Engineer: How does an antibody grip a surface of β-strands and loops that mixes greasy side chains with acidic ones, where any polar group it buries needs a partner? The target is a polymer-forming cytoskeletal protein from Spirochaetota, and the binder is an Fv.

Target: MQYIDNYNLYKHPLLLAEIRLILYHIGKMAEEVKLSVVDEEEVDTVIGSEIEFEGDIESSKSLMIKGKVSGNIDCSAELYITEQAEVRSTIHAATVVIRGKVYGDISADSLIAVLDWGHVEGRLVAPDIYLSPNCVFKGTTVIKS

Starting design: VH: QVQLVQSGAEVKKPGSSVKVSCKASGGSDILYVISWVRQAPGQGLEWMGWILMIDRNTNYAQKFQGRVIITADESSNTAYMELNSLKSEDTAVYYCAKGKVSGLGDFGRLPGFPLEIWGQGTMVTVSS VL: DIVLTQTPLSLPVSLGDQASISCRSSQSLLDSNGNNYLHWYLQKPGQSPKLLIYKASNRFSGVPDRFSGSGSGTDFTLKISRVEAEDLGVYFCSQTYDASAITFGAGTKLELK

This is the structural model for those sequences.
């Protein structure tokens, strides 16, 4: 497991992402970090809650976002967006699991799951889409075959 | 290749509690429940509740609300069912079963799911 | 809760017979996406239940094609085209239309005459 904090983003080899537009804002969320139900020790990369990142992220392995991200995300594996996260991105992943806020279009190869209290606005495209009864969803869904 | 292995049989006195474990192995599903279903001798199947493993949200049958507690340990892929204040009518085989959660349900509703894989069952006998 | 009524409760057969088991629901199990959340399980003597048919008509992996499910809404049927000895046991229907209150039918015992 690799953990990315607010000042070592460019030096981590696990970020095979092309970071082409980076104004890296060091900010802390005002609220205490909520513990994710998915154990962060079971994902390959964690982007910490104090990170404000603008740019493109490319990952060949599982990724958990706890902070603020804008731009494009391309993940070949599982992407987890935690309760405190705010993501304003076009997202592609194998699987996307959302507990936080996402504004943008999401495509997945297998599954998009919006869990309790997740807030998603945008177009969702995947072979399987799950929307929790307690989520907020504004947009469209397309089930691809 | 998914397997559910349950803890062994138990003999309990009335008023006590039992905690049955269910370890899932061999699967790759991200979104699934472990459901608990019991069967009294010579009787049918009775659903007790389930836990959605990814977020540990639970649903309990109304009959068992307040007596059953379903929990999970994500590091070991193990779910637990604890039944409190045991009575003789709680004598039964207790099964865990895995259901993959998939698809969109109607607005405000969970999509339904079959119970695809079942554990071997755990006999719990409640006698004085 | 959604009540499932199975008929018959006991079904004596000879090997090779065609068998048919009915499950009727107290309310529709069909959602707006066209899914019927009615499933069939077989419990052989001394064994755990096993999934046979899900969402009314889909055979689960490894289930022989002599098993078929049909029906929609409130009325569902499980058919066995040629009963074999390994098919003997108790058949349960179950609904997950209300996944917060899963229910089972009382069961149908398939047994030799």
């Amino acid at each position: 497991m690799q953990y990315i904090d607010n000042y070592n983003l460019y030096k981590h080899p696990l970020l095979l992402a092309e970071i082409r537009l980076i104004l890296y804002h060091i900010g802390k969320m005002a609220e205490e970090v909520k513990l994710s139900v998915v154990d962060e020790e079971e994902v390959d990369t964690v982007i910490g809650s104090e990170i404000e990142f603008e740019g493109d992220i490319e990952s060949s392995k599982s990724l958990m976002i706890k902070g603020k991200v804008s731009g494009n995300i391309d993940c070949s594996a599982e992407l987890y967006i935690t309760e405190q996260a705010e993501v304003r991105s076009t997202i592609h992943a194998a699987t996307v699991v959302i507990r936080g806020k996402v504004y943008g279009d999401i495509s997945a190869d297998s599954l998009i799951a919006v869990l309790d209290w997740g807030h998603v606005e945008g177009r969702l495209v995947a072979p399987d889409i799950y929307l929790s009864p307690n989520c907020v969803f504004k947009g469209t869904t397309v089930i691809k075959s | 290749q998914v397997q559910l292995v349950q803890s062994g049989a138990e003999v309990k006195k009335p008023g006590s509690s039992v905690k049955v474990s269910c370890k899932a192995s061999g699967g790759s599903d991200i979104l699934y429940v472990i459901s608990w279903v019991r069967q009294a001798p010579g009787q049918g199947l009775e659903w007790m509740g389930w836990i959605l493993m990814i977020d540990r949200n639970t649903n309990y049958a109304q009959k068992f609300q307040g007596r059953v507690i379903i929990t999970a340990d994500e590091s070991s892929n193990t779910a637990y069912m604890e039944l409190n204040s045991l009575k003789s009518e709680d004598t039964a085989v207790y099964y865990c079963a895995k259901g993959k959660v998939s698809g969109l349900g109607d607005f405000g509703r969970l999509p339904g799911f079959p119970l695809e894989i079942w554990g071997q069952g755990t006999m719990v006998t409640v006698s004085s | 809760d959604i009540v499932l009524t199975q008929t018959p409760l006991s079904l004596p057969v000879s090997l090779g017979d065609q068998a048919s088991i009915s499950c009727r629901s107290s309310q529709s199990l069909l959602d707006s996406n066209g899914n019927n959340y009615l499933h069939w399980y077989l419990q052989k003597p001394g064994q755990s239940p096993k999934l046979l048919i899900y969402k009314a008509s889909n055979r689960f992996s490894g289930v022989p094609d002599r098993f078929s499910g049909s029906g929609s809404g409130t009325d569902f049927t499980l058919k066995i085209s040629r009963v074999e000895a390994e098919d003997l046991g108790v058949y349960f229907c179950s609904q997950t239309y209300d996944a917060s209150a899963i229910t089972f039918g009382a069961g149908t015992k398939l047994e030799l005459k």

Analyst: Every structure and binding outcome here is computed rather than measured. H: and L: mark the heavy and light chains, target residues have no prefix, and numbering is sequential along each chain.

In the starting model, the heavy chain makes the contacts. CDR-H1 rests on T95 and Y130, CDR-H2 reaches a hydrophobic patch around L115, and CDR-H3 lies against the stretch from D128 to P133.

Engineer: What would you expect the substitution H:N57L to do to binding?

Analyst: Probably weaken it. In CDR-H2, H:N57 hydrogen-bonds to D116, whereas leucine only grazes that residue. A hydrocarbon cannot donate a hydrogen bond to a carboxylate, which likely explains the cost. The starting design remains the running best.

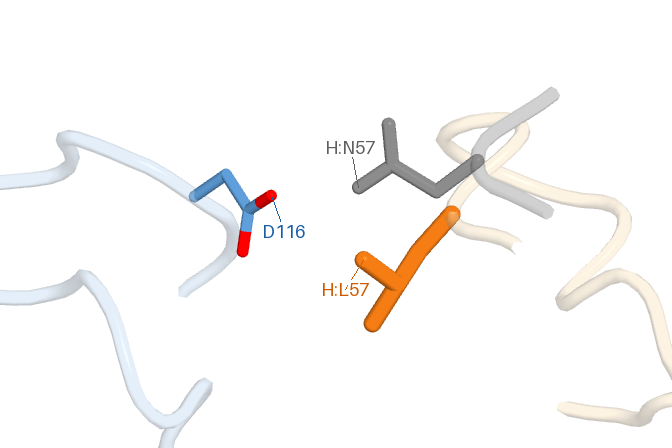
H:N57L beside target D116, with the old side chain gray, the new one orange and target residues blue. The close-ups each come from a single predicted structure, whose polar contacts are dashed; some don't hold up in repeat predictions, and the text doesn't count them.

Engineer: Does H:I54D improve predicted binding?

Analyst: No, it makes it far worse. H:I54 nestles against V38, V97 and L115, while its backbone hydrogen-bonds to R99. With aspartate, the candidate has no reliable docked position. Burying a charge among those greasy side chains is presumably too costly.

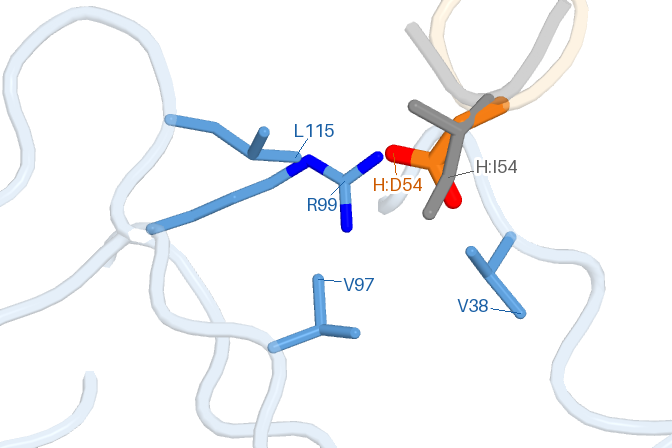
H:I54D laid onto the earlier pose, with target V38, V97, R99 and L115.

Engineer: If H:I30V were made, would binding suffer?

Analyst: Yes, it is predicted to suffer badly. H:I30 in CDR-H1 leans on T95, and with valine the model cannot place the antibody with confidence. Valine keeps the branching but is a carbon shorter, so reach may matter, though that one contact hardly explains so large a drop.

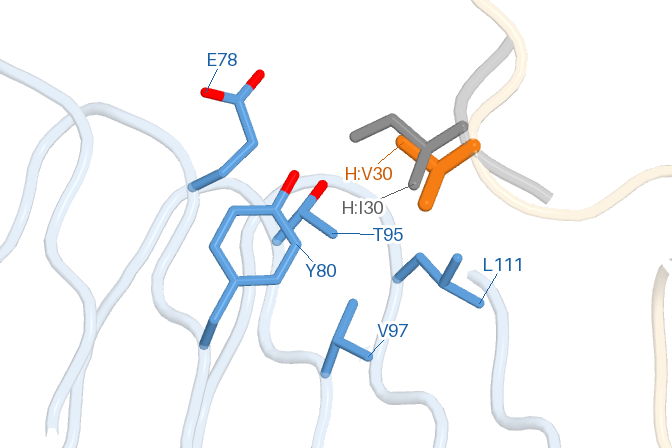
H:I30V near target E78, Y80, T95, V97 and L111.

Engineer: What do you expect from H:I30L together with H:S102Y?

Analyst: Probably much weaker binding. Originally H:I30 touches T95 and H:S102, in CDR-H3, hydrogen-bonds to D128; this candidate yields no trustworthy complex. Leucine moves the branch point, and tyrosine puts a large ring where a small hydroxyl sat. Either could be responsible.

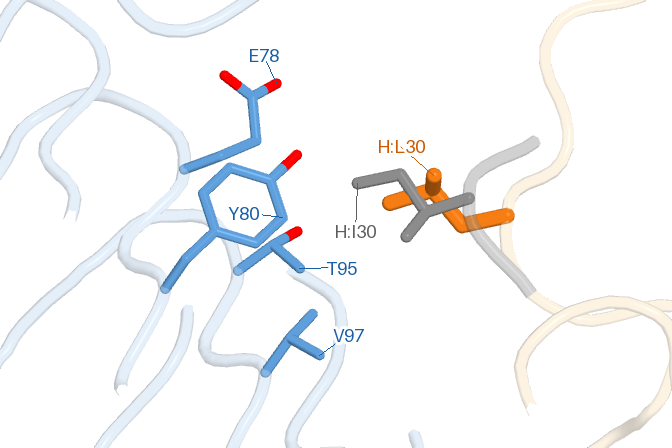
H:I30L near target E78, Y80, T95 and V97.

Engineer: Does pairing H:N57L with H:G105S improve binding?

Analyst: Yes, the prediction improves greatly, and this becomes the running best. H:G105 in CDR-H3 has no stable contact, but serine there lies against Y130 and forms backbone-to-backbone hydrogen bonds with I129 and L131, much as neighboring β-strands do.

The antibody also shifts. H:L57 now rests on P133, H:I30 gains L111, and H:L52 and H:I54 meet Y130. In exchange, H:I54 loses its bond to R99, H:V101 leaves Y130 and H:L104 leaves L131.

Since H:N57L alone is unfavorable, the serine appears to make the difference, although it is only seen alongside that leucine. Being less flexible than glycine, it may hold the loop in a shape suited to strand pairing.

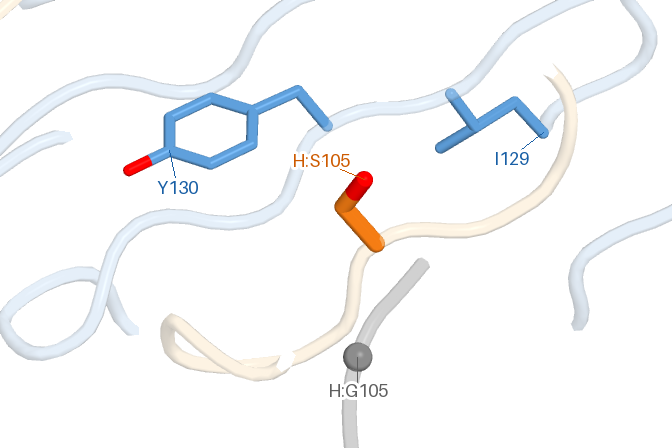
H:G105S beside target I129 and Y130.

Engineer: If H:G103E and H:G108L were added to that design, would binding suffer?

Analyst: Yes, severely, by the prediction. Both glycines bond through their backbones, H:G103 to D128 and I129, and H:G108 to L131. With both replaced, no dependable pose emerges. Side chains might crowd the pairing, or glutamate might repel D128, but the two substitutions cannot be judged separately.

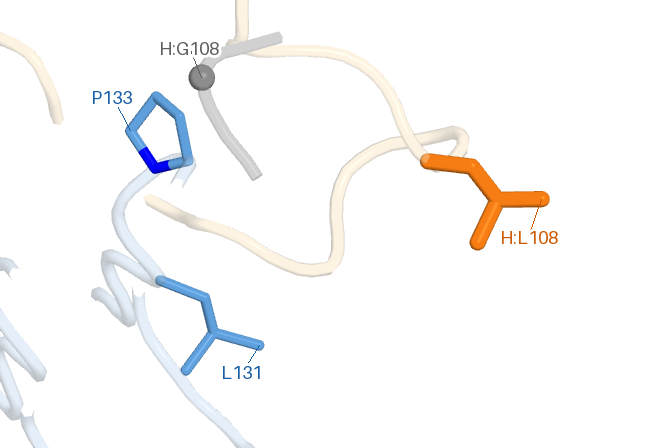
H:G108L laid onto the earlier pose, with target L131 and P133.

Engineer: What would you expect of H:L31Y with H:D106G?

Analyst: Probably a large loss of binding. H:L31 in CDR-H1 sits against L111 and Y130, while H:D106 in CDR-H3 only brushes L131. The candidate's placement is too uncertain to read new contacts. Tyrosine could be too bulky, or glycine could loosen the paired loop.

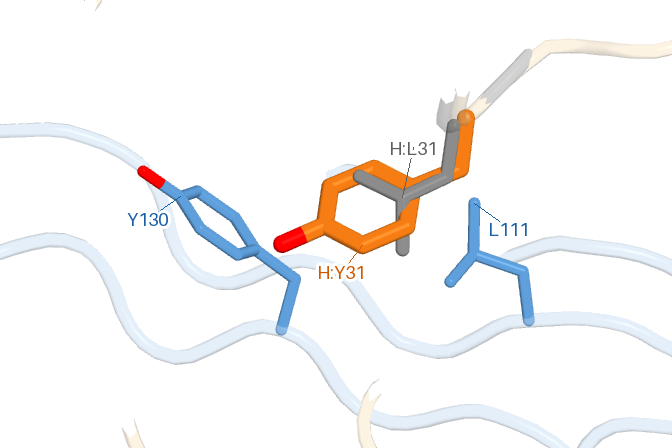
H:L31Y laid onto the earlier pose, with target L111 and Y130.

Engineer: Do H:I54F and H:V101N together improve binding?

Analyst: No, the modelled binding is far worse. In the running best, H:I54 fits against L115 and Y130, and H:V101 in CDR-H3 scarcely reaches D128. The candidate does not dock convincingly. Phenylalanine is greasy but may be the wrong shape, and asparagine could instead disturb CDR-H3.

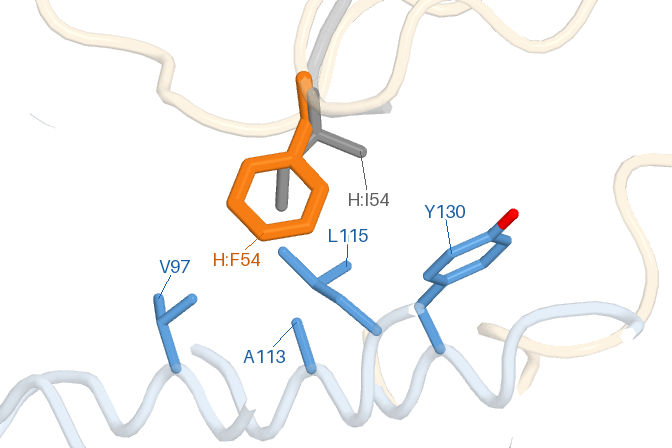
H:I54F laid onto the earlier pose, with target V97, A113, L115 and Y130.

Engineer: If H:D106V were made, would binding suffer?

Analyst: No, it is actually predicted to improve, making this the running best. Aspartate and valine both just skim L131, so contacts do not explain the gain. Valine favors extended backbones and removes a charge near a hydrophobic residue, and either effect might help.

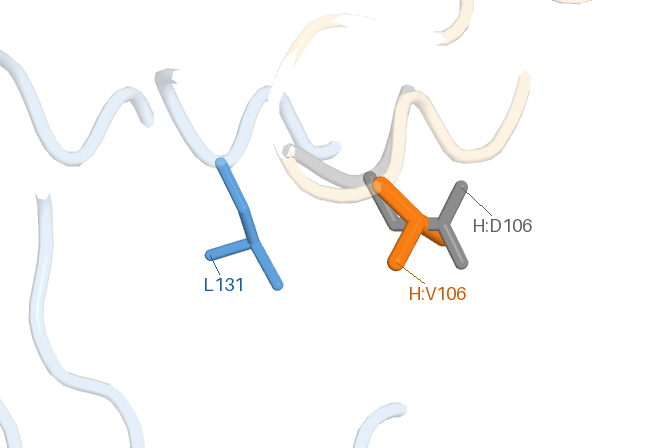
H:D106V beside target L131.

Engineer: What would you expect H:D55S to do?

Analyst: Probably weaken binding a great deal. H:D55 in CDR-H2 both hydrogen-bonds to Y130 and presses against it. Serine keeps a hydrogen bond but loses the packing, and neighboring H:I54 loses its hold on Y130 too. A hydrogen bond alone seems insufficient without the close fit around the ring.

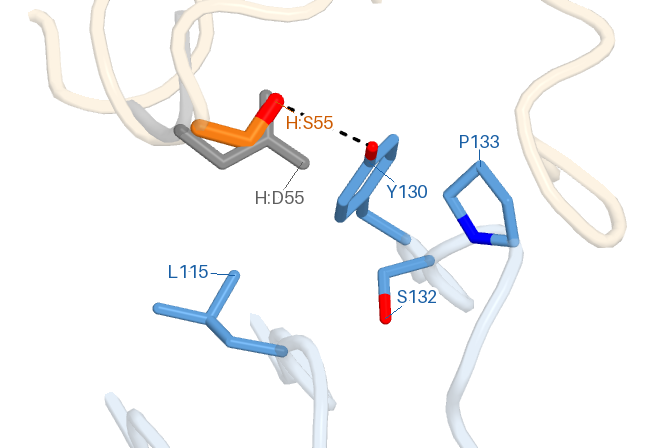
H:D55S near target L115, Y130, S132 and P133.

Engineer: Does H:L104W improve binding?

Analyst: No, it comes out far worse in the prediction. H:L104 in CDR-H3 covers I129, T141 and I143. Tryptophan touches the same residues, but the antibody moves. The larger ring may be accommodated only at the expense of the fit elsewhere.

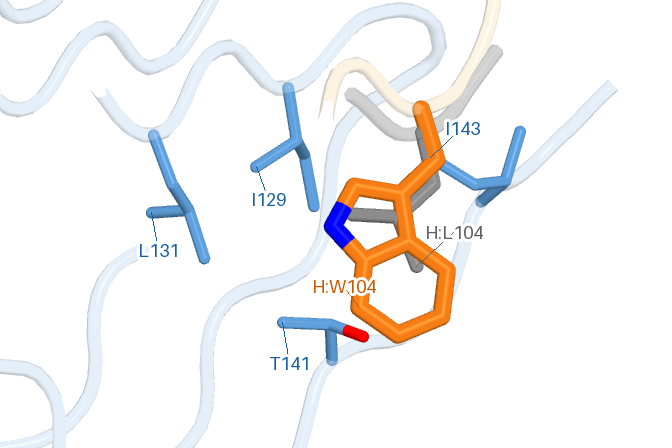
H:L104W near target I129, L131, T141 and I143.

Engineer: If H:F107W were made, would binding suffer?

Analyst: No, it is expected to hold roughly steady, and the running best is unchanged. H:F107 in CDR-H3 pairs its backbone with L131 and lays its ring on L131 and C135. Tryptophan keeps the backbone bond but loses that packing, suggesting that the main chain matters more here.

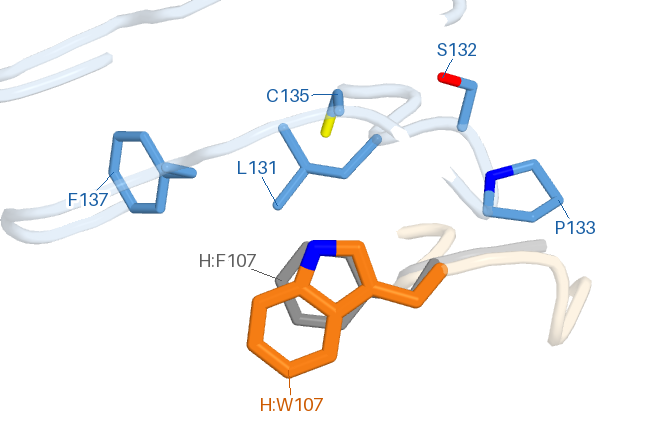
H:F107W near target L131, S132, P133, C135 and F137.

Engineer: What would you expect from H:L52F?

Analyst: Probably weaker binding. H:L52 in CDR-H2 rests on Y130, and so does phenylalanine, but the pose shifts and H:I30 comes away from T95. The extra bulk may lever the antibody out of position, so leucine stays.

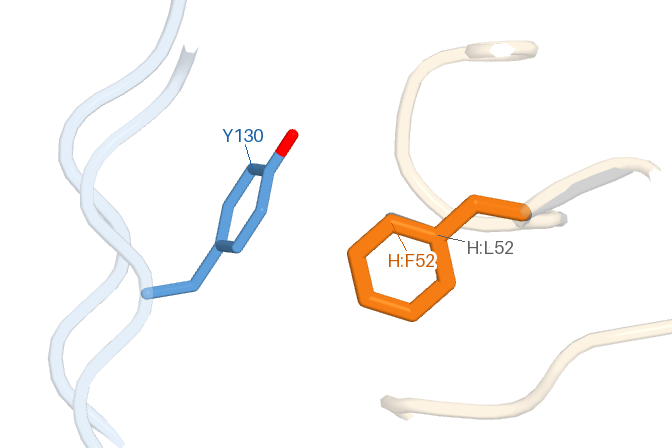
H:L52F beside target Y130, with the old binder laid onto the new pose.

Engineer: Does H:I54S with H:S105A improve binding?

Analyst: No, predicted binding falls sharply. H:I54 contacts L115 and Y130, while H:S105 pairs with I129 and L131 and touches Y130. The candidate has no credible bound arrangement. Serine at H:54 gives up hydrophobic surface, and alanine at H:105 loses a hydroxyl, though it could in principle keep the backbone bonds. Neither can be blamed alone.

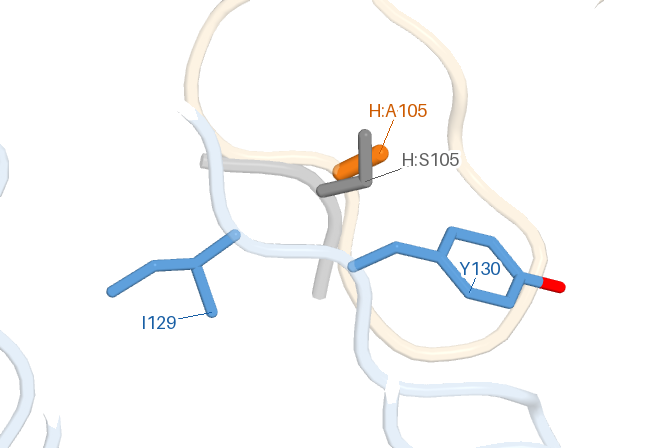
H:S105A beside target I129 and Y130.

Engineer: Which design is best overall?

Analyst: The one carrying H:N57L, H:G105S and H:D106V. It is predicted to bind far better than the start, with a confidently modelled interface.

Final design: VH: QVQLVQSGAEVKKPGSSVKVSCKASGGSDILYVISWVRQAPGQGLEWMGWILMIDRLTNYAQKFQGRVIITADESSNTAYMELNSLKSEDTAVYYCAKGKVSGLSVFGRLPGFPLEIWGQGTMVTVSS VL: DIVLTQTPLSLPVSLGDQASISCRSSQSLLDSNGNNYLHWYLQKPGQSPKLLIYKASNRFSGVPDRFSGSGSGTDFTLKISRVEAEDLGVYFCSQTYDASAITFGAGTKLELK

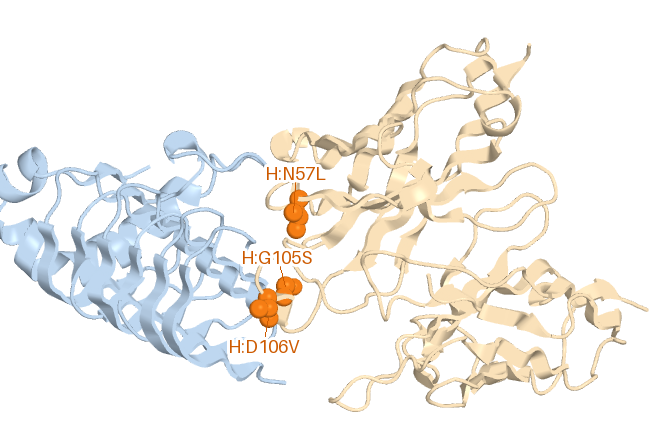
The whole final complex, with the target pale blue, the binder pale orange and side chains that differ from the start as orange spheres.

Engineer: So what does this target want from a binder?

Analyst: The predictions favor a CDR-H3 that pairs its backbone with I129 and L131, through H:G103, H:S105, H:F107 and H:G108. Valine is preferred to aspartate at H:106, and either phenylalanine or tryptophan serves at H:107. H:L104 covers I129, T141 and I143, and H:K100 forms a salt bridge with D128.

They also favor surrounding Y130 with medium-sized aliphatic side chains, namely H:L31, H:L52, H:I54 and H:L110, with H:D55 adding both a hydrogen bond and packing. H:I30 reaches T95 and L111. Leucine at H:57 suits the pose in which it meets P133, but not the one in which it faces D116.

They disfavor larger aromatics at H:52 and H:104, shorter side chains at H:30 and H:55, and aspartate at H:54. Replacing the glycines at H:103 and H:108 also looks risky, though that evidence comes only from changing both together.